# Design review: a nanobody against an AlpA family phage regulator

The feature that sets this site apart is a tyrosine in a loop crowded with arginines. Two arginines come just before it, and a leucine and a third arginine follow. The loop belongs to an AlpA family phage regulatory protein from Burkholderiales, a family of small DNA-binding regulators; the sequence used may be a single domain.

Target sequence: MPANGVFIRRYLRPKVAAKKLGIADSTLWLKIKTDPDFPQPIKIGPNTTVLIEDEIDHYVSTRSREAR

The binder is a nanobody, a single antibody domain that reaches its target mainly through three loops, CDR1 to CDR3.

Starting binder sequence: DVQLVESGGGLVQPGGSLRLSCAASGRTSDDSPMGWFRQAPGKAREFVVAIIGFVKAEDAVSLEGRFTISRDNAKNTVYLQINSLRPEDTAVYYCASSQDEEYITMSSPSDADYWGQGTLVTVSS

Here is the predicted structure of the unmutated complex.
């Protein structure tokens, strides 16, 4: 849950998200396309697509034994 | 470098409204996080509201929706509309921007790379 009085997401560029997950960029995009539980990127500006850090961290915490 | 210049502060009555402006110049980007913070005397600088690209970061819980951020990209200017002003809103209001290429956020003073000089808002009885 976000902190009281603050509802701000920390966004990651796709390459940074892949680095945090320890996977190649191509594997990140494959997971986006094929894994229904994988966090979906969002467009926050005309030239800026990102992933939400909290969603990436949650995905890792629920799959640490099975997935990267 | 980015330069930020706030304006619009002043003395207002309780219940009044005020619009602050933050003109940005230098190496700016439409998608860069920008936000407003405030600091009352003797208190820590606190987050008010931010805008990140298309997304407004809301702090509606603590400020009851009285603070609204908007952006005019043609003028490189961000605005803070403050409604229903109360004496506890008295503070210096600062504009801030972030230039972090990897982590895109604005919710803490440590997220900001550039600051304006501040503009004083005083709410009197």
């Amino acid at each position: 849950m976000p902190a009281n009085g603050v509802f701000i997401r920390r966004y990651l560029r796709p390459k940074v998200a892949a680095k945090k997950l320890g996977i190649a960029d191509s594997t990140l995009w494959l997971k986006i396309k094929t894994d229904p539980d994988f966090p979906q990127p969002i467009k926050i500006g005309p030239n800026t697509t990102v992933l939400i850090e909290d969603e990436i961290d949650h995905y890792v915490s629920t799959r640490s034994r099975e997935a990267r | 470098d980015v330069q930020l210049v706030e304006s619009g502060g002043g003395l207002v009555q309780p219940g009044g409204s005020l619009r602050l402006s933050c003109a940005a110049s230098g190496r700016t980007s439409d998608d860069s996080p920008m936000g407003w913070f405030r600091q009352a005397p003797g208190k820590a600088r606190e987050f008010v509201v931010a805008i990140i690209g298309f997304v407004k970061a809301e702090d509606a819980v603590s400020l009851e929706g009285r603070f609204t951020i908007s952006r005019d990209n043609a003028k490189n200017t961000v605005y803070l509309q403050i409604n229903s002003l109360r004496p506890e809103d008295t503070a210096v209001y600062y504009c801030a921007s972030s230039q972090d290429e990897e982590y895109i956020t604005m919710s803490s003073p440590s997220d900001a790379d550039y600051w304006g000089q501040g503009t004083l808002v005083t709410v009197s009885s």

Residues are numbered sequentially along each chain, not by an antibody scheme. The tyrosine is target Y11, with R9, R10, L12 and R13 around it. Nearby lie the greasy F7 and I8, and a strand region offering I44, G45, T48 and V50. The site therefore mixes positive charge, exposed backbone and hydrophobic patches.

Everything here, structures and outcomes alike, was computed by a structure prediction model, and no experiment has checked it. For the starting design, the model could not place the binder on the target with any confidence, so the earliest comparisons come without a reliable contact map. Each variant below was compared with the parent, meaning the best design up to that point.

## 1. F54Y

The F54Y mutation, in CDR2 of the binder, was predicted to be binding-neutral, and the parent stayed as it was. The change adds a hydroxyl group to an aromatic ring and keeps its overall shape. Neither the parent nor the variant had a trustworthy pose, so the contacts cannot say what the ring was doing or why the swap made no difference.

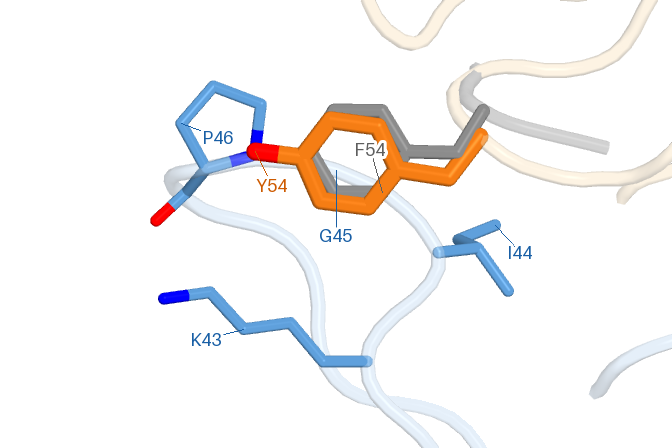
Close-up of F54Y, with the old side chain in gray, the new one in orange, and target residues K43, I44, G45 and P46 in blue. In every panel, a dashed line is a polar contact in that particular model; the text goes by what most predictions agree on, which may be fewer bonds.

## 2. E58D

For the E58D variant, also in CDR2, the predicted strength of binding persisted, and the parent was kept. Glutamate and aspartate carry the same negative charge, and aspartate is shorter by one carbon. That similarity may be why little changed, though with no dependable placement before or after, the model offered no contacts to support the idea.

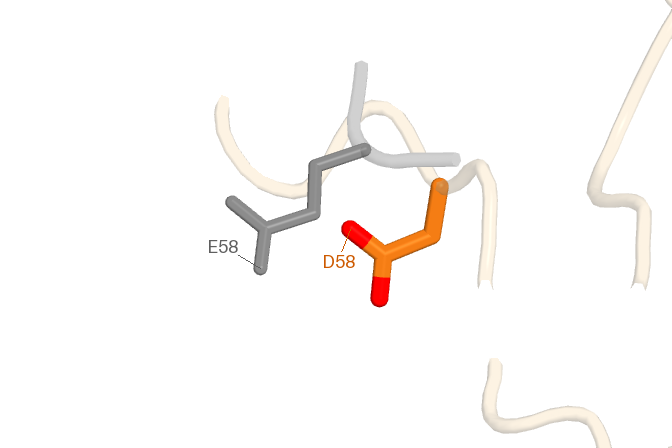
Close-up of E58D, with no target residue near enough to be drawn.

## 3. D31G/I104T

Against the target, the D31G/I104T form was predicted to perform worse than the parent, and it was set aside. D31G removed a charged side chain from CDR1, while I104T put a smaller, more polar residue in place of a greasy one in CDR3. The two mutations came together, so the loss cannot be assigned to either, and the poses were too uncertain to help.

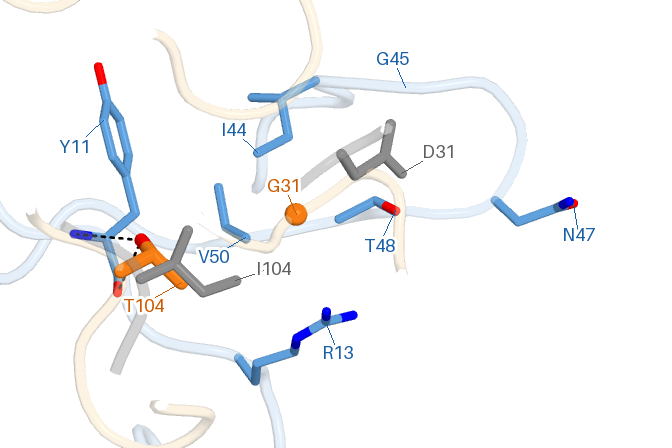
Close-up of D31G/I104T, with target residues Y11, R13, I44, G45, N47, T48 and V50.

## 4. I52L/Y103S

This variant paired I52L in CDR2 with Y103S in CDR3, and its predicted verdict was destabilizing for binding. The parent did not change. I52L keeps a hydrophobic side chain of the same size but a different shape; Y103S is more drastic, trading a large aromatic ring for a small polar group. It would be tempting to blame the serine, but nothing here separates the two, and neither pose was reliable.

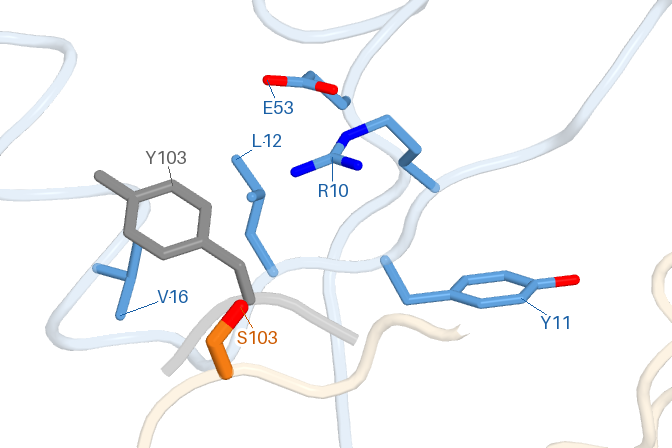
Close-up of Y103S, with target residues R10, Y11, L12, V16 and E53.

## 5. Y103V

The Y103V variant was thought to leave the binder better able to bind the target, and it became the new parent. Here position 103 changed alone, from tyrosine to valine. The old side chain had no dependable placement, whereas V103 was modelled against target R10 and L12. A compact hydrophobic residue plausibly suits L12 and the carbon-rich part of the R10 side chain, although without a reliable "before" picture the gain cannot be traced to specific contacts.

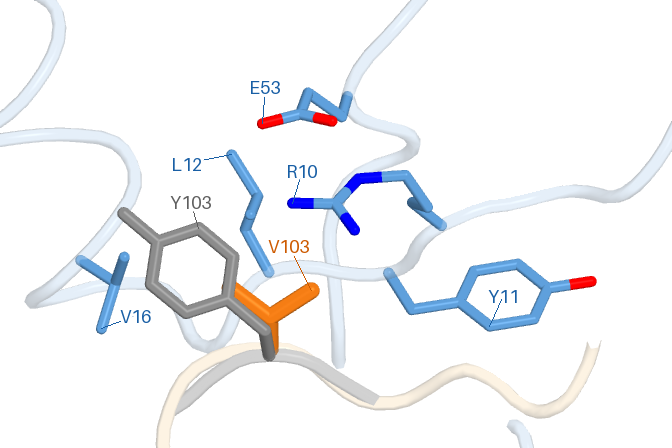
Close-up of Y103V, with target residues R10, Y11, L12, V16 and E53.

## 6. A57Q/E58D

The A57Q/E58D pair in CDR2 was predicted to be a gain for binding, and both mutations were carried forward. In the parent, A57 had no lasting contact with the target and E58 only grazed F7. Afterwards, Q57 lay against I8 and its side chain hydrogen-bonded to the backbone of R9, while D58 paired backbone to backbone with F7. Elsewhere, F54 gained a contact with K43.

Glutamine probably helps because it is long enough and polar enough to use exposed backbone that alanine cannot. Still, the mutations arrived together. E58D alone had looked neutral, but on an earlier parent, so the credit remains shared.

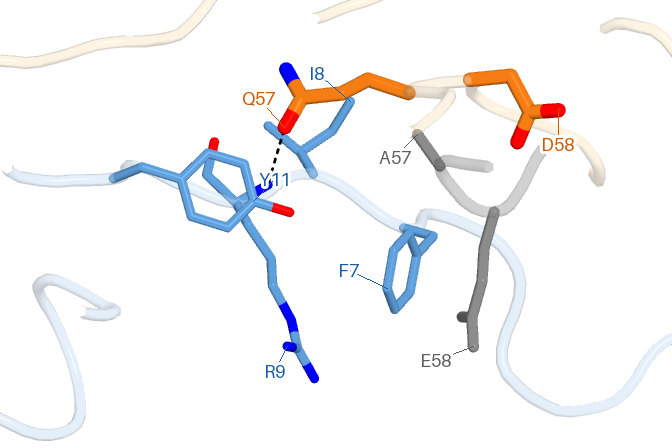
Close-up of A57Q/E58D, with target residues F7, I8, R9 and Y11.

## 7. I104F

For the I104F variant, in CDR3, the predicted strength of binding grew, and F104 joined the parent. I104 already paired with Y11 through its backbone and touched R13. F104 kept both contacts and extended to I44, T48 and V50. Nearby, E102 gained a backbone pairing with R13, while F54 lost its contact with K43.

The likely reason is that the larger, aromatic side chain covers more of the hydrophobic surface around I44 and V50 than isoleucine could.

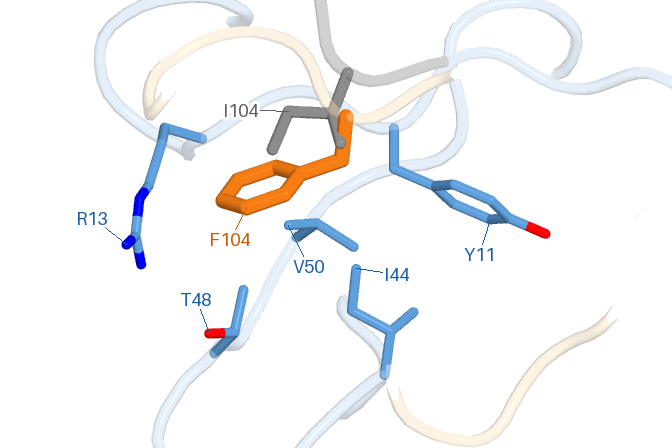
Close-up of I104F, with target residues Y11, R13, I44, T48 and V50.

## 8. F104K

Against the target, the F104K form was predicted to perform far worse than the parent, which was retained. K104 held on to the backbone pairing with Y11 and still touched I44, but the contacts with R13, T48 and V50 disappeared. The neighboring V103 also lost its contact with R10.

Lysine is flexible and positively charged, so it probably makes a poor match for a hydrophobic patch bordered by an arginine. The surviving backbone bond was evidently not enough to hold the prediction up.

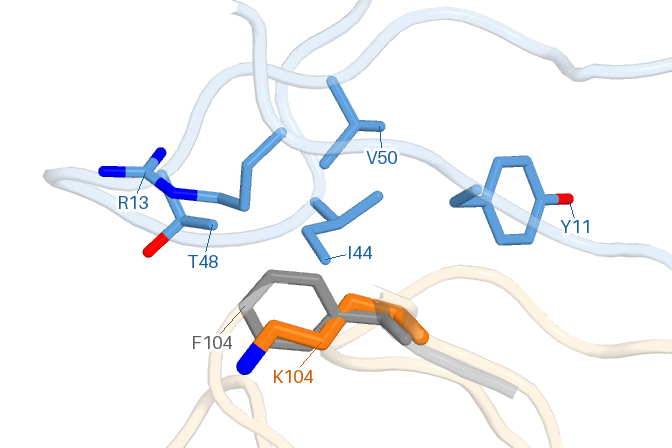
Close-up of F104K, with target residues Y11, R13, I44, T48 and V50.

## 9. E101R

One mutation was made here, E101R in CDR3, and the predicted verdict was destabilizing for binding. The parent was kept. E101 had hydrogen-bonded to R13 through its own backbone rather than its acidic side chain. R101 had no lasting contact with the target, and the backbone pairing between E102 and R13 went too. F104 picked up a contact with Y11.

A plausible reason is charge: the mutation swaps a negative side chain for a positive one beside an arginine-rich loop, which could push this stretch of CDR3 away.

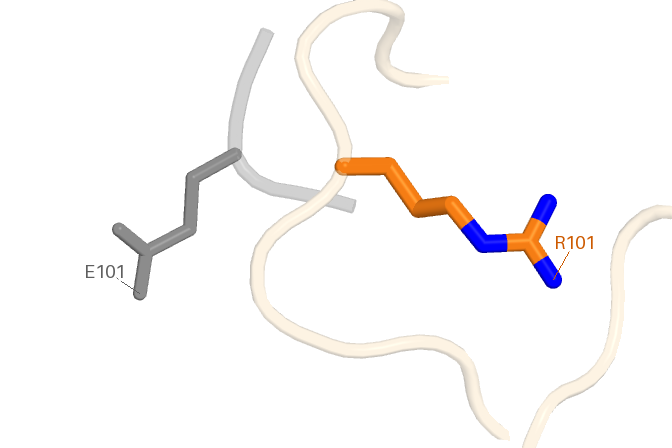
Close-up of E101R, with the old binder laid onto the new pose and no target residue near enough to be drawn.

## 10. V55Q/F104L

The V55Q/F104L variant was thought to leave the binder less able to bind the target, and the parent stood. In CDR2, Q55 touched the same residues as V55 had, Y11 and I44. In CDR3, L104 kept only the backbone pairing with Y11 and lost the side-chain contacts with R13, I44, T48 and V50.

The visible damage is at position 104, where leucine lacks the breadth of an aromatic ring. That makes F104L the likelier culprit, but the pairing with V55Q leaves the matter open.

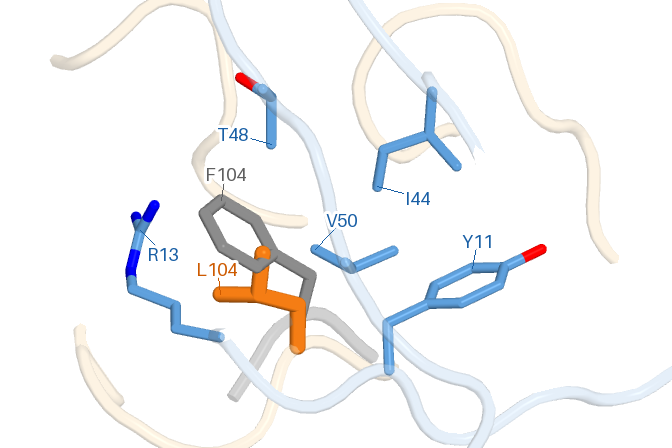
Close-up of F104L, with target residues Y11, R13, I44, T48 and V50.

## 11. F54Y, on the newer parent

F54Y was tried again, now with a usable pose, and it was once more predicted to be binding-neutral. The parent kept its phenylalanine. F54 paired with I44 through the backbone and lay against I44, G45 and P46. Y54 preserved every one of those contacts. The ring seems to do its work in either form, with the added hydroxyl neither finding a partner nor getting in the way.

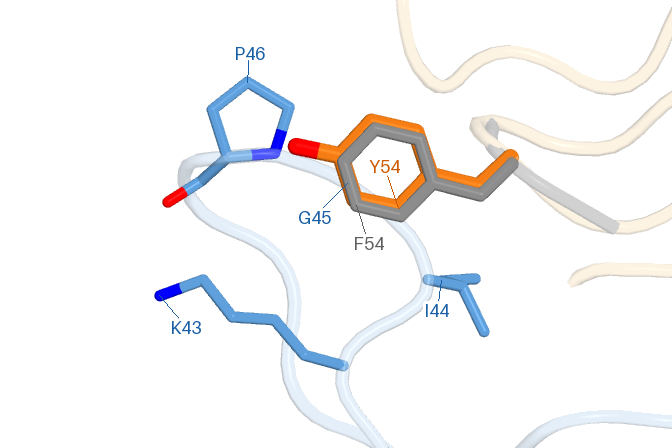
Close-up of F54Y on the newer parent, with target residues K43, I44, G45 and P46.

## 12. D31K

For the D31K variant, in CDR1, the predicted strength of binding persisted, and the parent was unchanged. D31 had touched G45 and T48 and hydrogen-bonded to T48. K31 kept only the contact with T48 and brought its positive charge close to R13, while F104 gained a contact with Y11.

On paper this looks like a poor trade, since like charges repel. The contacts do not explain why the prediction showed no penalty.

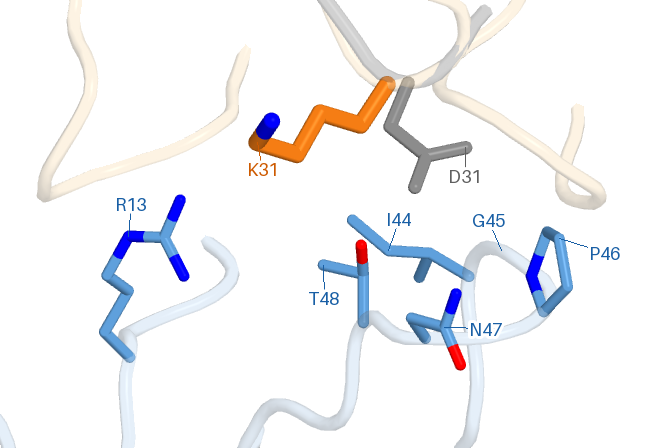
Close-up of D31K, with target residues R13, I44, G45, P46, N47 and T48.

## 13. I52T

Against the target, the I52T form was predicted to perform far worse than the parent, so I52 stayed. In CDR2, I52 rested against Y11, and T52 still did; F104 even gained a contact with Y11. The contact list therefore does not account for so large a drop. One possible reason is that threonine is smaller and more polar, and so gives the tyrosine ring a weaker hydrophobic partner.

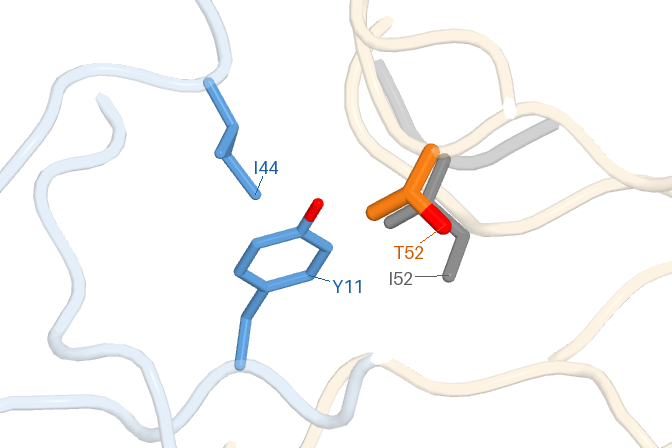
Close-up of I52T, with target residues Y11 and I44.

## 14. D59N

This variant carried D59N in CDR2, and its predicted verdict was neutral for binding. The parent went forward unaltered. D59 had made only marginal contact with V6, and N59 made none that lasted. The mutation removes a negative charge at nearly constant size. With so little interaction there to begin with, a flat result is unsurprising.

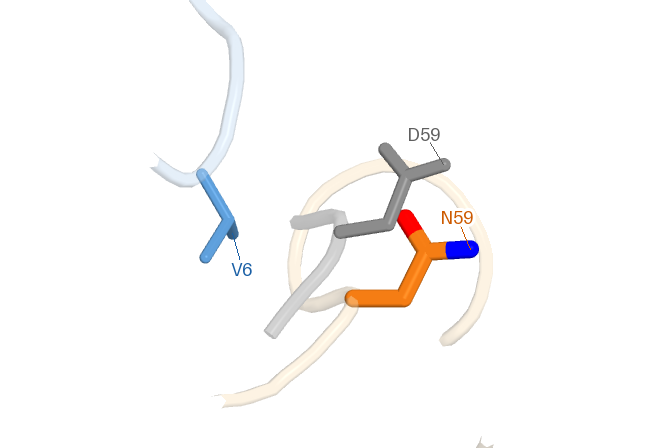
Close-up of D59N, with target residue V6.

## 15. V55F/S107L

The V55F/S107L variant was thought to leave the binder far less able to bind the target, and neither mutation was kept. V55 had touched Y11 and I44; F55 gave up Y11 and met I42 and I44 instead. In CDR3, L107 kept the contact of S107 with I8 and added R9. Meanwhile F47 and Q57 both lost I8, and Q57 lost its hydrogen bond to the backbone of R9.

The extra bulk may have disturbed neighbors that were already well placed, but the data cannot say which of the two mutations did it.

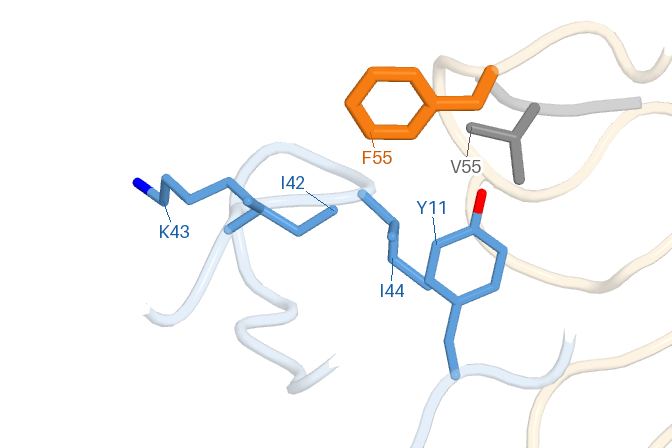
Close-up of V55F, with target residues Y11, I42, K43 and I44.

## 16. E102L

E102L, in CDR3, was predicted to be a loss for binding, and the parent remained in place. L102 retained both the backbone pairing with R13 and the contact with V16. The changes came elsewhere: F47 and Q57 lost I8, F54 lost P46, and Q57 gained a hydrogen bond to Y11.

Because the local contacts survived, the missing negative charge is a reasonable suspect, given how many arginines line this part of the target.

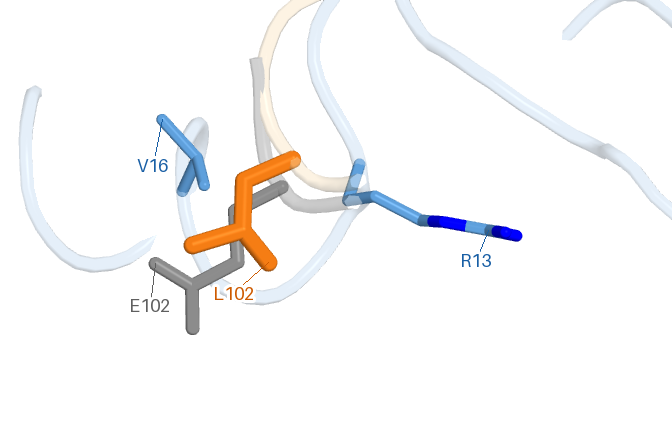
Close-up of E102L, with target residues R13 and V16.

## 17. F104W

For the F104W variant, the predicted strength of binding shrank by a large margin, and F104 was kept. W104 preserved the backbone pairing with Y11 and the contacts with R13, I44 and T48. It gained a contact with Y11 but lost V50. The backbone hydrogen bonds from E101 and E102 to R13 were also lost.

Tryptophan is aromatic too, so its greater size is the likelier problem: the larger ring system may not fit without shifting the rest of CDR3.

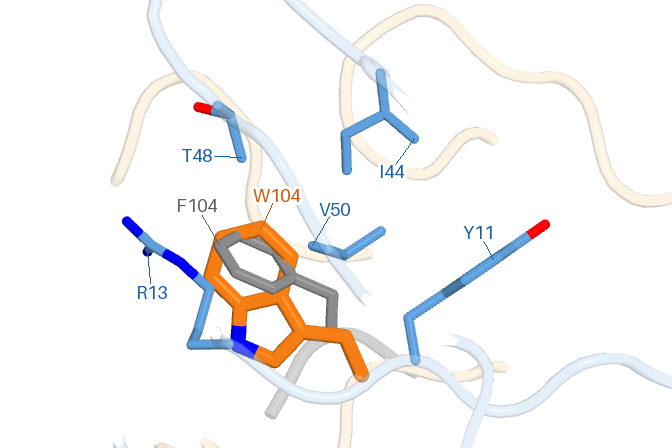
Close-up of F104W, with target residues Y11, R13, I44, T48 and V50.

## The resulting design and what this target wants

The best design overall was the parent carrying A57Q, E58D, Y103V and I104F. It was predicted to bind far better than the starting design, with moderate confidence in the modelled interface.

Final binder sequence: DVQLVESGGGLVQPGGSLRLSCAASGRTSDDSPMGWFRQAPGKAREFVVAIIGFVKQDDAVSLEGRFTISRDNAKNTVYLQINSLRPEDTAVYYCASSQDEEVFTMSSPSDADYWGQGTLVTVSS

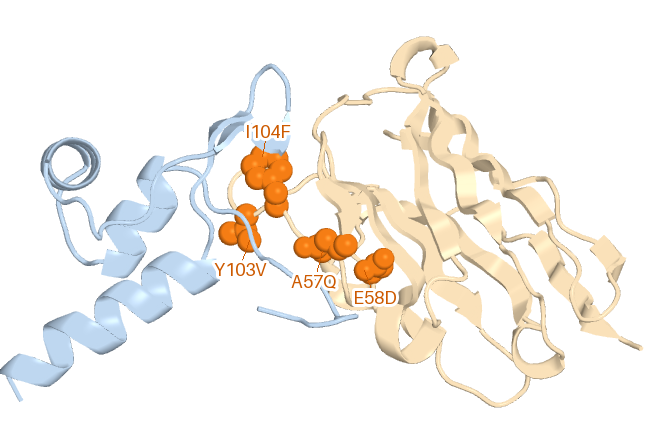
The whole final complex, with the target in pale blue, the binder in pale orange, and the side chains that differ from the start as orange spheres.

The predictions favor a binder built around position 104. Phenylalanine did best there, reaching R13, I44, T48 and V50. Isoleucine was weaker, and lysine and tryptophan were much worse. Leucine and threonine also appeared in losing variants, though each had a companion mutation. The position seems to call for an aromatic side chain of moderate size, without charge.

Beside it, the predictions favor a compact hydrophobic residue at 103, near R10 and L12, and acidic residues at 101 and 102, facing the arginine-rich loop. The modelled bonds from 101 and 102 to R13 run through the binder's backbone, so the shape of CDR3 deserves as much protection as its side chains.

In CDR2, isoleucine is the safe choice at 52, against Y11; threonine was costly, and leucine was tested only in company. An aromatic ring suits 54, whether phenylalanine or tyrosine. Glutamine at 57 can reach the backbone of R9, with aspartate at 58 pairing with F7, though their gain was shared. Valine at 55 is best left alone, since both of its replacements came in losing pairs. Positions 31 and 59 look more forgiving: D31K and D59N made no predicted difference.

What to avoid, on these predictions, is positive charge in CDR3 near the arginines, loss of hydrophobic character at 52, and extra bulk at 104. Contacts alone are an incomplete guide, because some variants kept nearly all of theirs and were still predicted to bind less well.